# Shaping a minibinder against a CRISPR-associated endoribonuclease

The target is a CRISPR-associated endoribonuclease, an RNA-cutting enzyme from Streptococcus, and the sequence here may cover just one domain. The binding site spans a helix and a neighboring strand, with hydrophobic side chains in the middle and polar ones around the edge.

Target sequence: MQLLIELQKIDQFILPVNYNYLLQSMIYNLLKNKEDLSAQLHERGYQLEDKHFKLFTFSLLQGQYKMRGKRIEFLDKVRFEIRTIDQSILFTIAEALSNLDELRIGRNLVKILNVKIEQKKLTGTSYKIRMISPLVVRSTDPETKKTLYYNPFDMEFKSRIMENLERKYQAYYHKVPTGRFDIEPINFSLKNKFVTRYKGYLITGWRGEFEIRGDAEVLDFLYQVGLGEKNSMGFGMFVIEE

The 65-residue starting binder: MYTEEELDKMLDTLQAMLMILIDMIDAINEGNYSEEERRRRIRAVFRAMTQVNDVIDEVEAMKDQ

Co-folded model of the target and the binder:
Amino acid sequence: MQLLIELQKIDQFILPVNYNYLLQSMIYNLLKNKEDLSAQLHERGYQLEDKHFKLFTFSLLQGQYKMRGKRIEFLDKVRFEIRTIDQSILFTIAEALSNLDELRIGRNLVKILNVKIEQKKLTGTSYKIRMISPLVVRSTDPETKKTLYYNPFDMEFKSRIMENLERKYQAYYHKVPTGRFDIEPINFSLKNKFVTRYKGYLITGWRGEFEIRGDAEVLDFLYQVGLGEKNSMGFGMFVIEE
Amino acid sequence: MYTEEELDKMLDTLQAMLMILIDMIDAINEGNYSEEERRRRIRAVFRAMTQVNDVIDEVEAMKDQ
């Protein structure tokens, strides 16, 4: 289920280029109206063993912008999308937004122009996709806590995506996903690399286009929650290309 | 005490109510309302969606007993 939000600047709308944490903070602030849900998502989420999944994702702000060094200025309207498989999260956010005329993002106040719910589901088994927030594929050594980020040409890229998918899917459905999931980059280049800072550490992700294949239920799940890691920090959202 | 079948019928009805409420968002936005009236109606619909979803959660909890 998807929440589509249109925003309009009131004065200047200027953010640090690494603004994901500000969007995430705004989302959790909207969830405060349901204290139990906010506490559950903030602290635990959906649990599988010692792993915790929030099972929502969000896009970057989409609109006309101008770069100003380490800042980004949005010039007019922006679109923002939140996706989740948990409709309680979505309806709670939508109700909170409907009670506001204005929304705070960092130090900026913006006008809420429109809030819409969509119920797009993927019913096919093969898609060409484009990432509208970067795809993050990583592993962390539990002993050394060293994190490695993988690009689409790394041998471990597909297996790490599959491991992440299996954990999220099991955390929600309490069963393993059926069939095979496959992903291939389309015209991949190192220019697709995206590096951002989140609360003091660097995150590497990949923009660009991919082909994905799998069972319809699995592809739809990924569409609703995000592909790869760090979904609830604003990573892994994709759109279907024709 | 409700049977599994009765609970499933309740869930089907509640999900159908959510579909109607979602369609009402589009209908209100396409209607000939003042901006103030449109916002008021939209708020009412989103509040109703949350309330219906809370009942869905309660019925689903009954299935786990």
């Amino acid at each position: 289920m998807q929440l589509l939000i249109e925003l309009q600047k009131i004065d200047q709308f200027i953010l640090p280029v690494n603004y994901n944490y500000l969007l995430q903070s705004m989302i959790y602030n909207l969830l405060k109206n349901k204290e139990d849900l906010s506490a559950q998502l903030h602290e635990r989420g959906y649990q599988l063993e010692d792993k915790h999944f929030k099972l929502f994702t969000f896009s970057l702000l989409q609109g006309q912008y101008k770069m100003r060094g380490k800042r980004i200025e949005f010039l007019d309207k922006v679109r923002f999308e939140i996706r989740t498989i948990d409709q309680s999260i979505l309806f709670t956010i939508a109700e909170a937004l409907s009670n506001l005329d204005e929304l705070r993002i960092g130090r900026n106040l913006v006008k809420i122009l429109n809030v819409k719910i969509e119920q797009k589901k993927l019913t096919g088994t093969s898609y060409k996709i484009r990432m509208i927030s970067p795809l993050v594929v990583r592993s962390t050594d539990p002993e050394t806590k060293k994190t490695l980020y993988y690009n689409p040409f790394d041998m471990e890229f597909k297996s790490r995506i599959m491991e992440n998918l299996e954990r999220k899917y099991q955390a929600y459905y309490h069963k393993v996903p059926t069939g095979r999931f496959d992903i291939e980059p389309i015209n991949f280049s190192l220019k697709n690399k995206f590096v951002t800072r989140y609360k003091g550490y660097l995150i590497t992700g990949w923009r660009g286009e991919f082909e994905i294949r799998g069972d319809a239920e699995v592809l739809d799940f990924l569409y609703q929650v995000g592909l790869g890691e760090k979904n609830s920090m604003g990573f892994g959202m994709f759109v279907i290309e024709e | 005490m409700y049977t599994e079948e009765e609970l499933d019928k309740m869930l089907d009805t509640l999900q159908a109510m959510l579909m109607i409420l979602i369609d009402m968002i589009d209908a209100i936005n396409e209607g000939n309302y003042s901006e103030e009236e449109r916002r008021r109606r939209i708020r009412a619909v989103f509040r109703a969606m949350t309330q219906v979803n809370d009942v869905i959660d309660e019925v689903e909890a009954m299935k786990d007993q």

Binder helix 1 lies mainly along the target strand around K116 and I117, while binder helix 2 follows the target helix from Q87 to N99. All the structures and binding changes described here are computational predictions, not experimental observations. Each variant makes one substitution in the baseline, the best design so far.

## Polar side chains on both helices

We begin with N53K, on helix 2. The binder's N53 hydrogen-bonds to target Q87 and S88 and rests against S88 and F91. The variant is predicted to be about as good a binder as the baseline, so N53 stays. The lysine cannot be placed reliably, though its long, flexible chain and polar tip might partly stand in for asparagine.

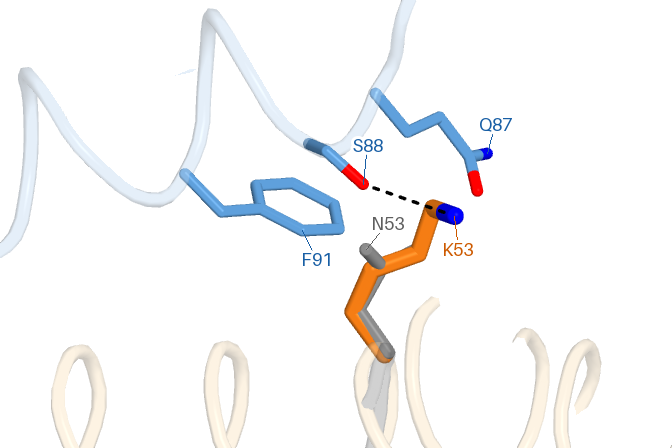
N53K beside target Q87, S88 and F91, with the old side chain in gray, the new one in orange and target residues in blue. The close-ups each come from a single predicted structure, whose polar contacts are dashed; some don't hold up in repeat predictions, and the text doesn't count them.

On helix 1, N29H replaces an asparagine that only grazes target N114. The thing to know about N29H is that it leaves the predicted interaction essentially alone, and it is not kept. The histidine's position is uncertain, but there may be little contact here to lose.

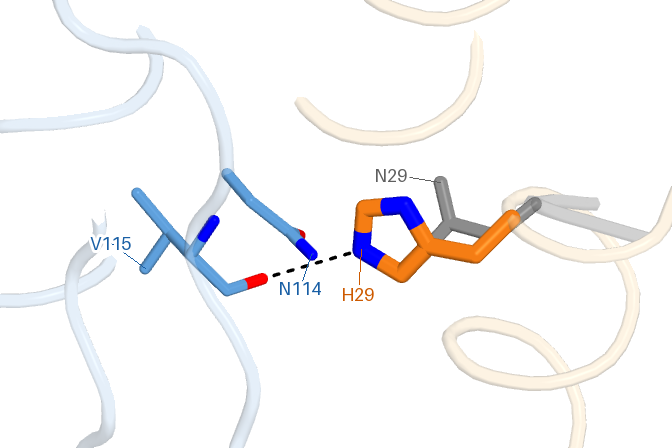
N29H with target N114 and V115.

N29Q lengthens that same side chain near target N114 by one carbon. This mutant should bind much as the baseline does, so N29 remains. Its geometry is also unresolved, although both results suggest a tolerant position.

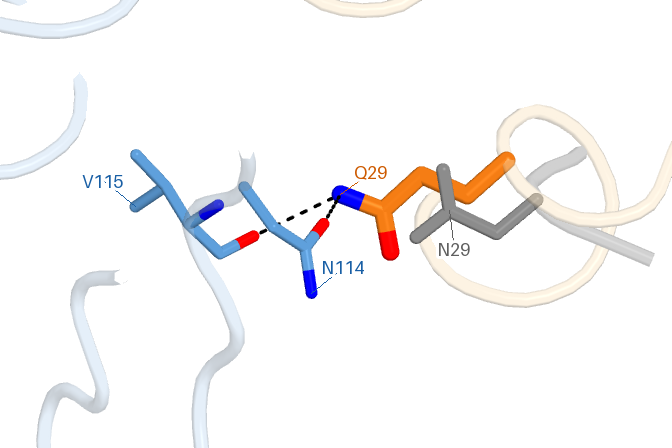
N29Q with target N114 and V115.

N53T puts a short, branched alcohol where asparagine meets target Q87, S88 and F91. With N53T, the modelled complex seems more loosely bound. There is no dependable structure to inspect, but threonine's hydroxyl may fall short of the amide's partners.

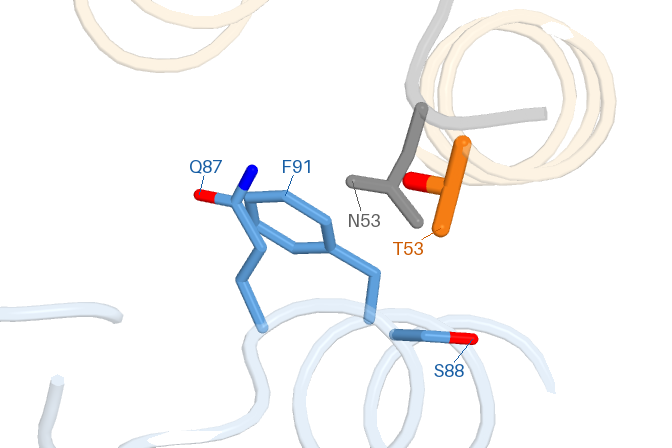
N53T with target Q87, S88 and F91.

R43Y swaps a helix 2 arginine, which lies against target S98 and N99, for an aromatic residue. Against this target, R43Y makes for a worse predicted binder. Where the tyrosine settles is unclear; a rigid ring may suit this polar edge less well than a flexible chain.

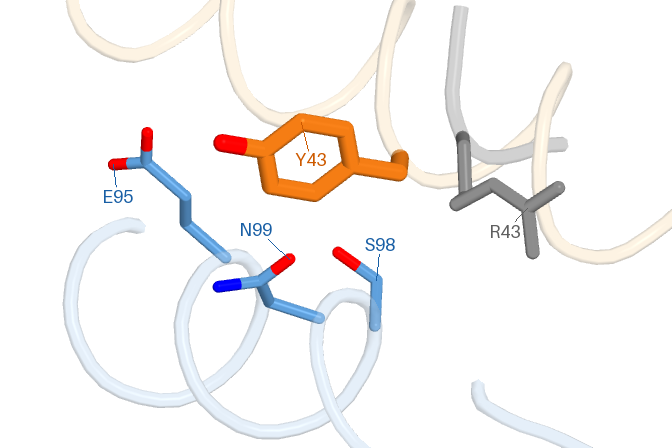
R43Y with target E95, S98 and N99.

N53I offers target Q87, S88 and F91 a branched hydrocarbon in place of the amide. Here's the takeaway: predicted binding deteriorates, and the starting design remains the baseline. No trustworthy arrangement emerges, but isoleucine's side chain cannot form hydrogen bonds, which is a plausible cost.

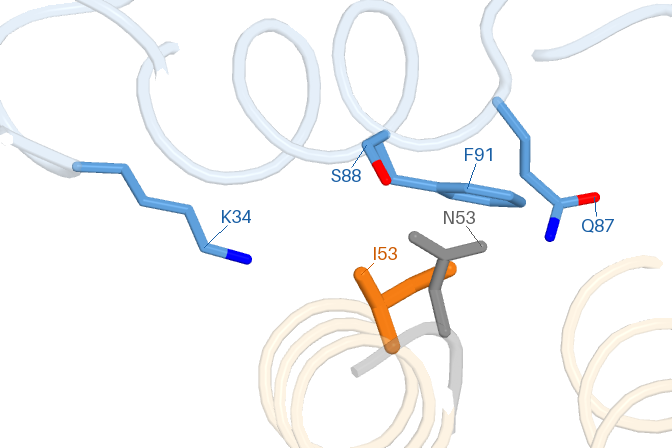
N53I with target K34, Q87, S88 and F91.

## The hydrophobic center and the strand beside it

M19K introduces a charge on helix 1, where methionine leans on target Q119. The variant is predicted to be a better binder and becomes the baseline. The lysine makes only glancing contact with Q119, while binder N29 gains a hydrogen bond to target N114. The benefit may therefore be indirect, through a small shift in how the helix sits.

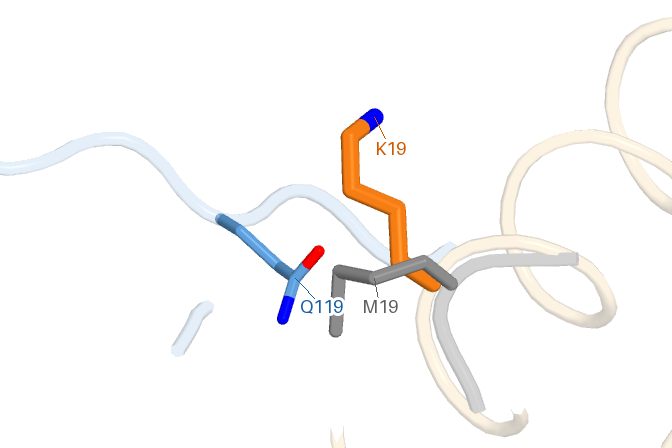
M19K with target Q119.

F46W enlarges the helix 2 ring that nestles among target A94, S98, V115 and I117. This substitution greatly weakens the predicted interaction, so F46 stays. The tryptophan has no reliable placement, but its double ring is probably too bulky for the space between the target's helix and strand.

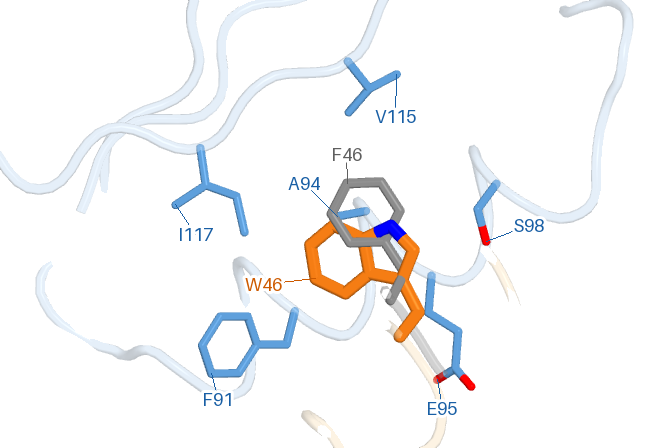
F46W with target F91, A94, E95, S98, V115 and I117.

R39K changes a helix 2 arginine that forms a salt bridge with target D101 and sits near the positively charged target K111. The mutant is expected to bind about as well as the baseline and is not adopted. Lysine preserves the salt bridge, suggesting that either positive side chain will serve.

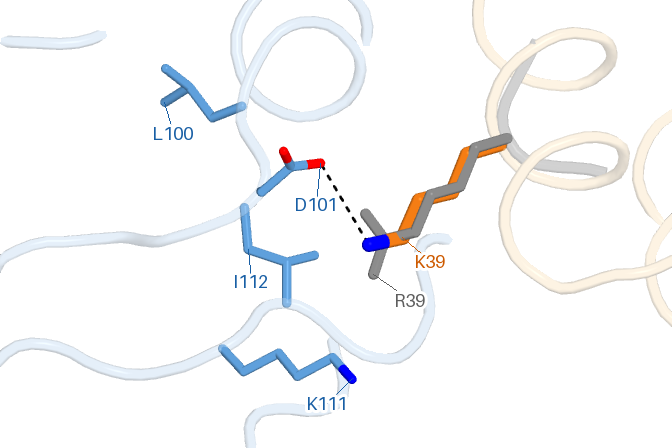
R39K with target L100, D101, K111 and I112.

Farther along helix 2, M49L replaces a methionine touching target F91 and I117. With M49L, the modelled complex seems more tightly bound, and the substitution joins M19K in the baseline. Leucine keeps only the F91 contact, while binder I25 now meets target I117. A shorter, less flexible hydrophobic side chain may let the surrounding surfaces settle together.

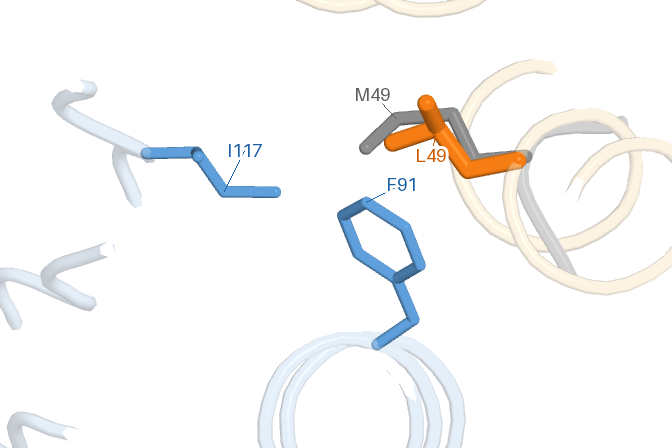
M49L with target F91 and I117.

D26Y removes the helix 1 aspartate that pairs with target K116. In the prediction, this makes for a worse binder, so D26 stays. Tyrosine hydrogen-bonds to target E118 and the backbone of I117, but the salt bridge is gone. The new bonds apparently do not repay the loss of charge pairing.

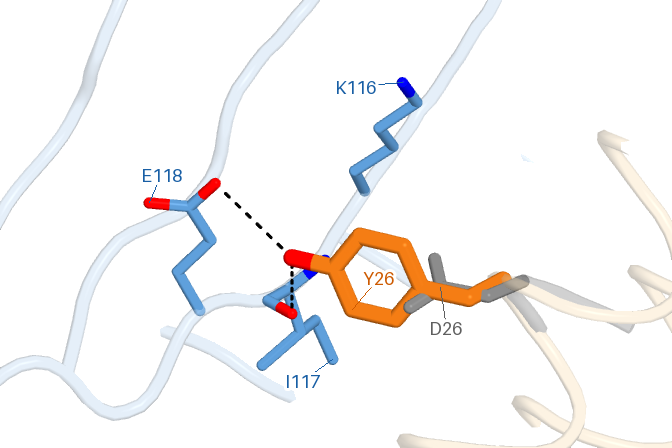
D26Y with target K116, I117 and E118.

L18V trims a helix 1 leucine that rests on target F91. The takeaway is that computed binding improves, and V18 is carried forward. Valine still reaches F91, and binder I22 picks up a contact with target M1. The smaller side chain may permit a closer fit.

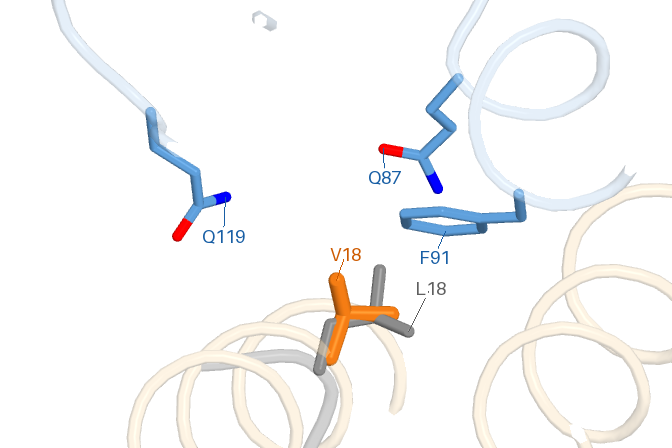
L18V with target Q87, F91 and Q119.

## Along the target helix

R47K alters a helix 2 arginine that just brushes target E95. The variant is predicted to bind about as well as the baseline, which stays unchanged. Lysine's contact with E95 is equally slight, probably explaining the similar result. Binder I22 loses its contact with target M1 at no evident cost.

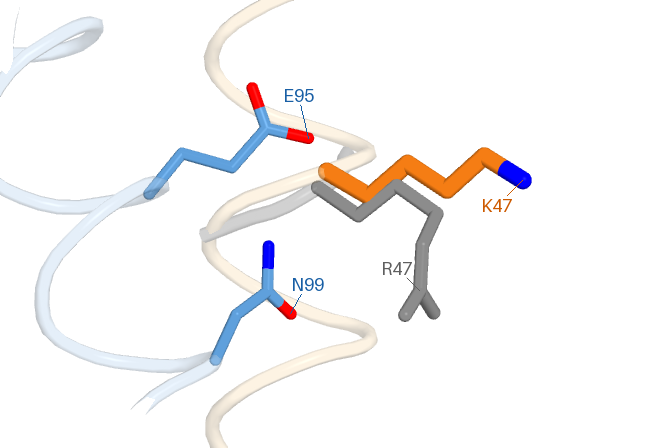
R47K with target E95 and N99.

D57N neutralizes an aspartate near the end of helix 2 that scarcely reaches target S88. It strengthens the predicted interaction and enters the baseline. Asparagine hydrogen-bonds to S88, although binder I22 loses touch with target M1. The starting design's aspartate also made that hydrogen bond, so removing the charge may matter as much as the bond itself.

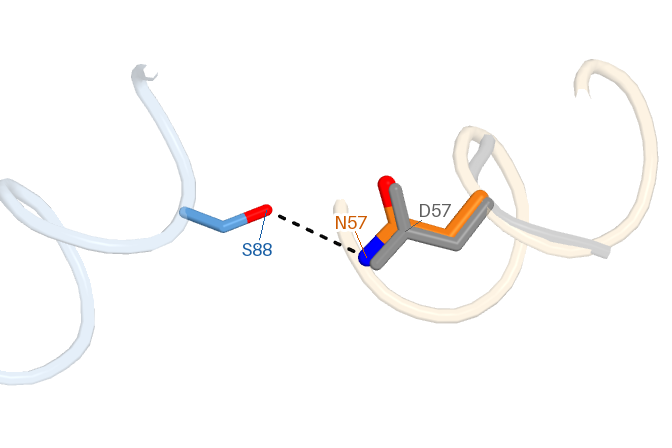
D57N with target S88.

R43W replaces an arginine that, in this baseline, lies along target S98 and N99 and hydrogen-bonds to the S98 backbone. The mutant is expected to bind less avidly, so R43 stays. Tryptophan retains the packing but loses the hydrogen bond. Together with R43Y, this suggests that aromatic bulk is a poor substitute for arginine's flexible reach and polar tip.

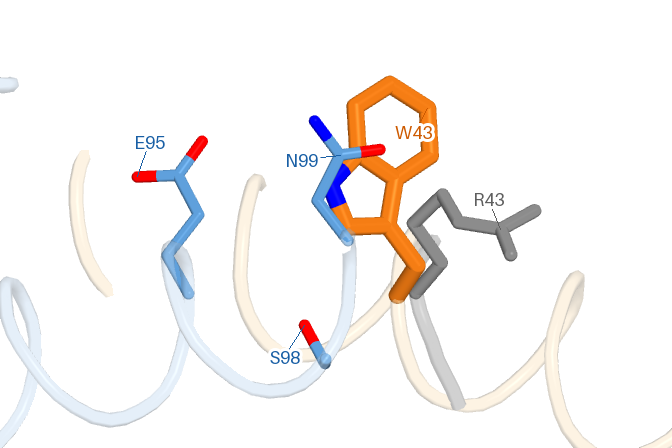
R43W with target E95, S98 and N99.

N53A strips away the amide that bonds to target Q87 and S88 beside F91. With N53A, the modelled complex seems more loosely bound, and the baseline stands. Alanine still touches F91 and binder I22 regains target M1, but the hydrogen bonds vanish. Since lysine is tolerated while threonine, isoleucine and alanine are not, this position may need a polar group with enough reach.

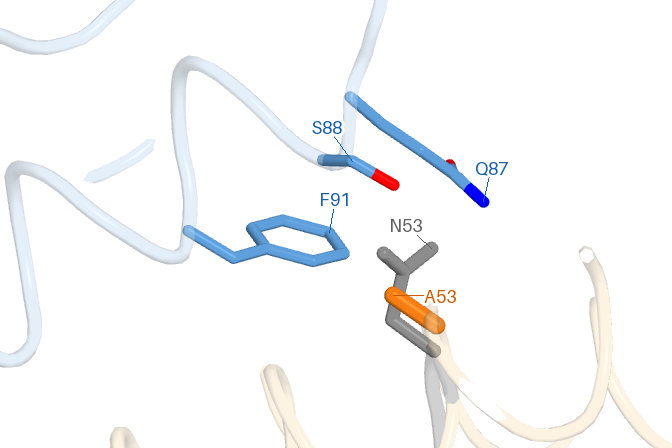
N53A with target Q87, S88 and F91.

## The whole interface

The best design carries L18V, M19K, M49L and D57N. It is predicted to bind far better than the starting design, and its interface is modelled with confidence.

Final sequence: MYTEEELDKMLDTLQAMVKILIDMIDAINEGNYSEEERRRRIRAVFRALTQVNDVINEVEAMKDQ

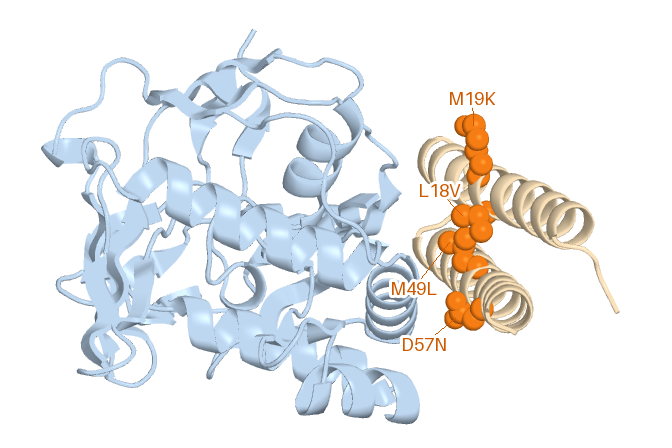
The final complex, with the target in pale blue, the binder in pale orange and side chains that differ from the start as orange spheres.

The predictions favor a compact hydrophobic center. Binder F46 bridges the target's helix and strand, binder V18 and L49 cover target F91, and binder I22 lies against target I117 and Q119. Bigger is not better here: phenylalanine is strongly preferred to tryptophan at binder position 46, and valine to leucine at 18.

Around that center, they favor matched polar partners. The binder's N53 and N57 offer amides to target S88, with N53 also reaching Q87. Binder D26 pairs with target K116, and binder R43 bonds to the target's S98 backbone. The model also links binder R38, T50 and D54 to the target's L113 backbone, E95 and K34, respectively, though no variant tests them.

Lysine is favored over methionine at binder position 19, while positions 29, 39 and 47 tolerate the substitutions tried. The predictions argue against enlarging the binder's ring at 46, putting aromatics at 43, trading the salt bridge at 26 for tyrosine, or using short or nonpolar side chains at 53.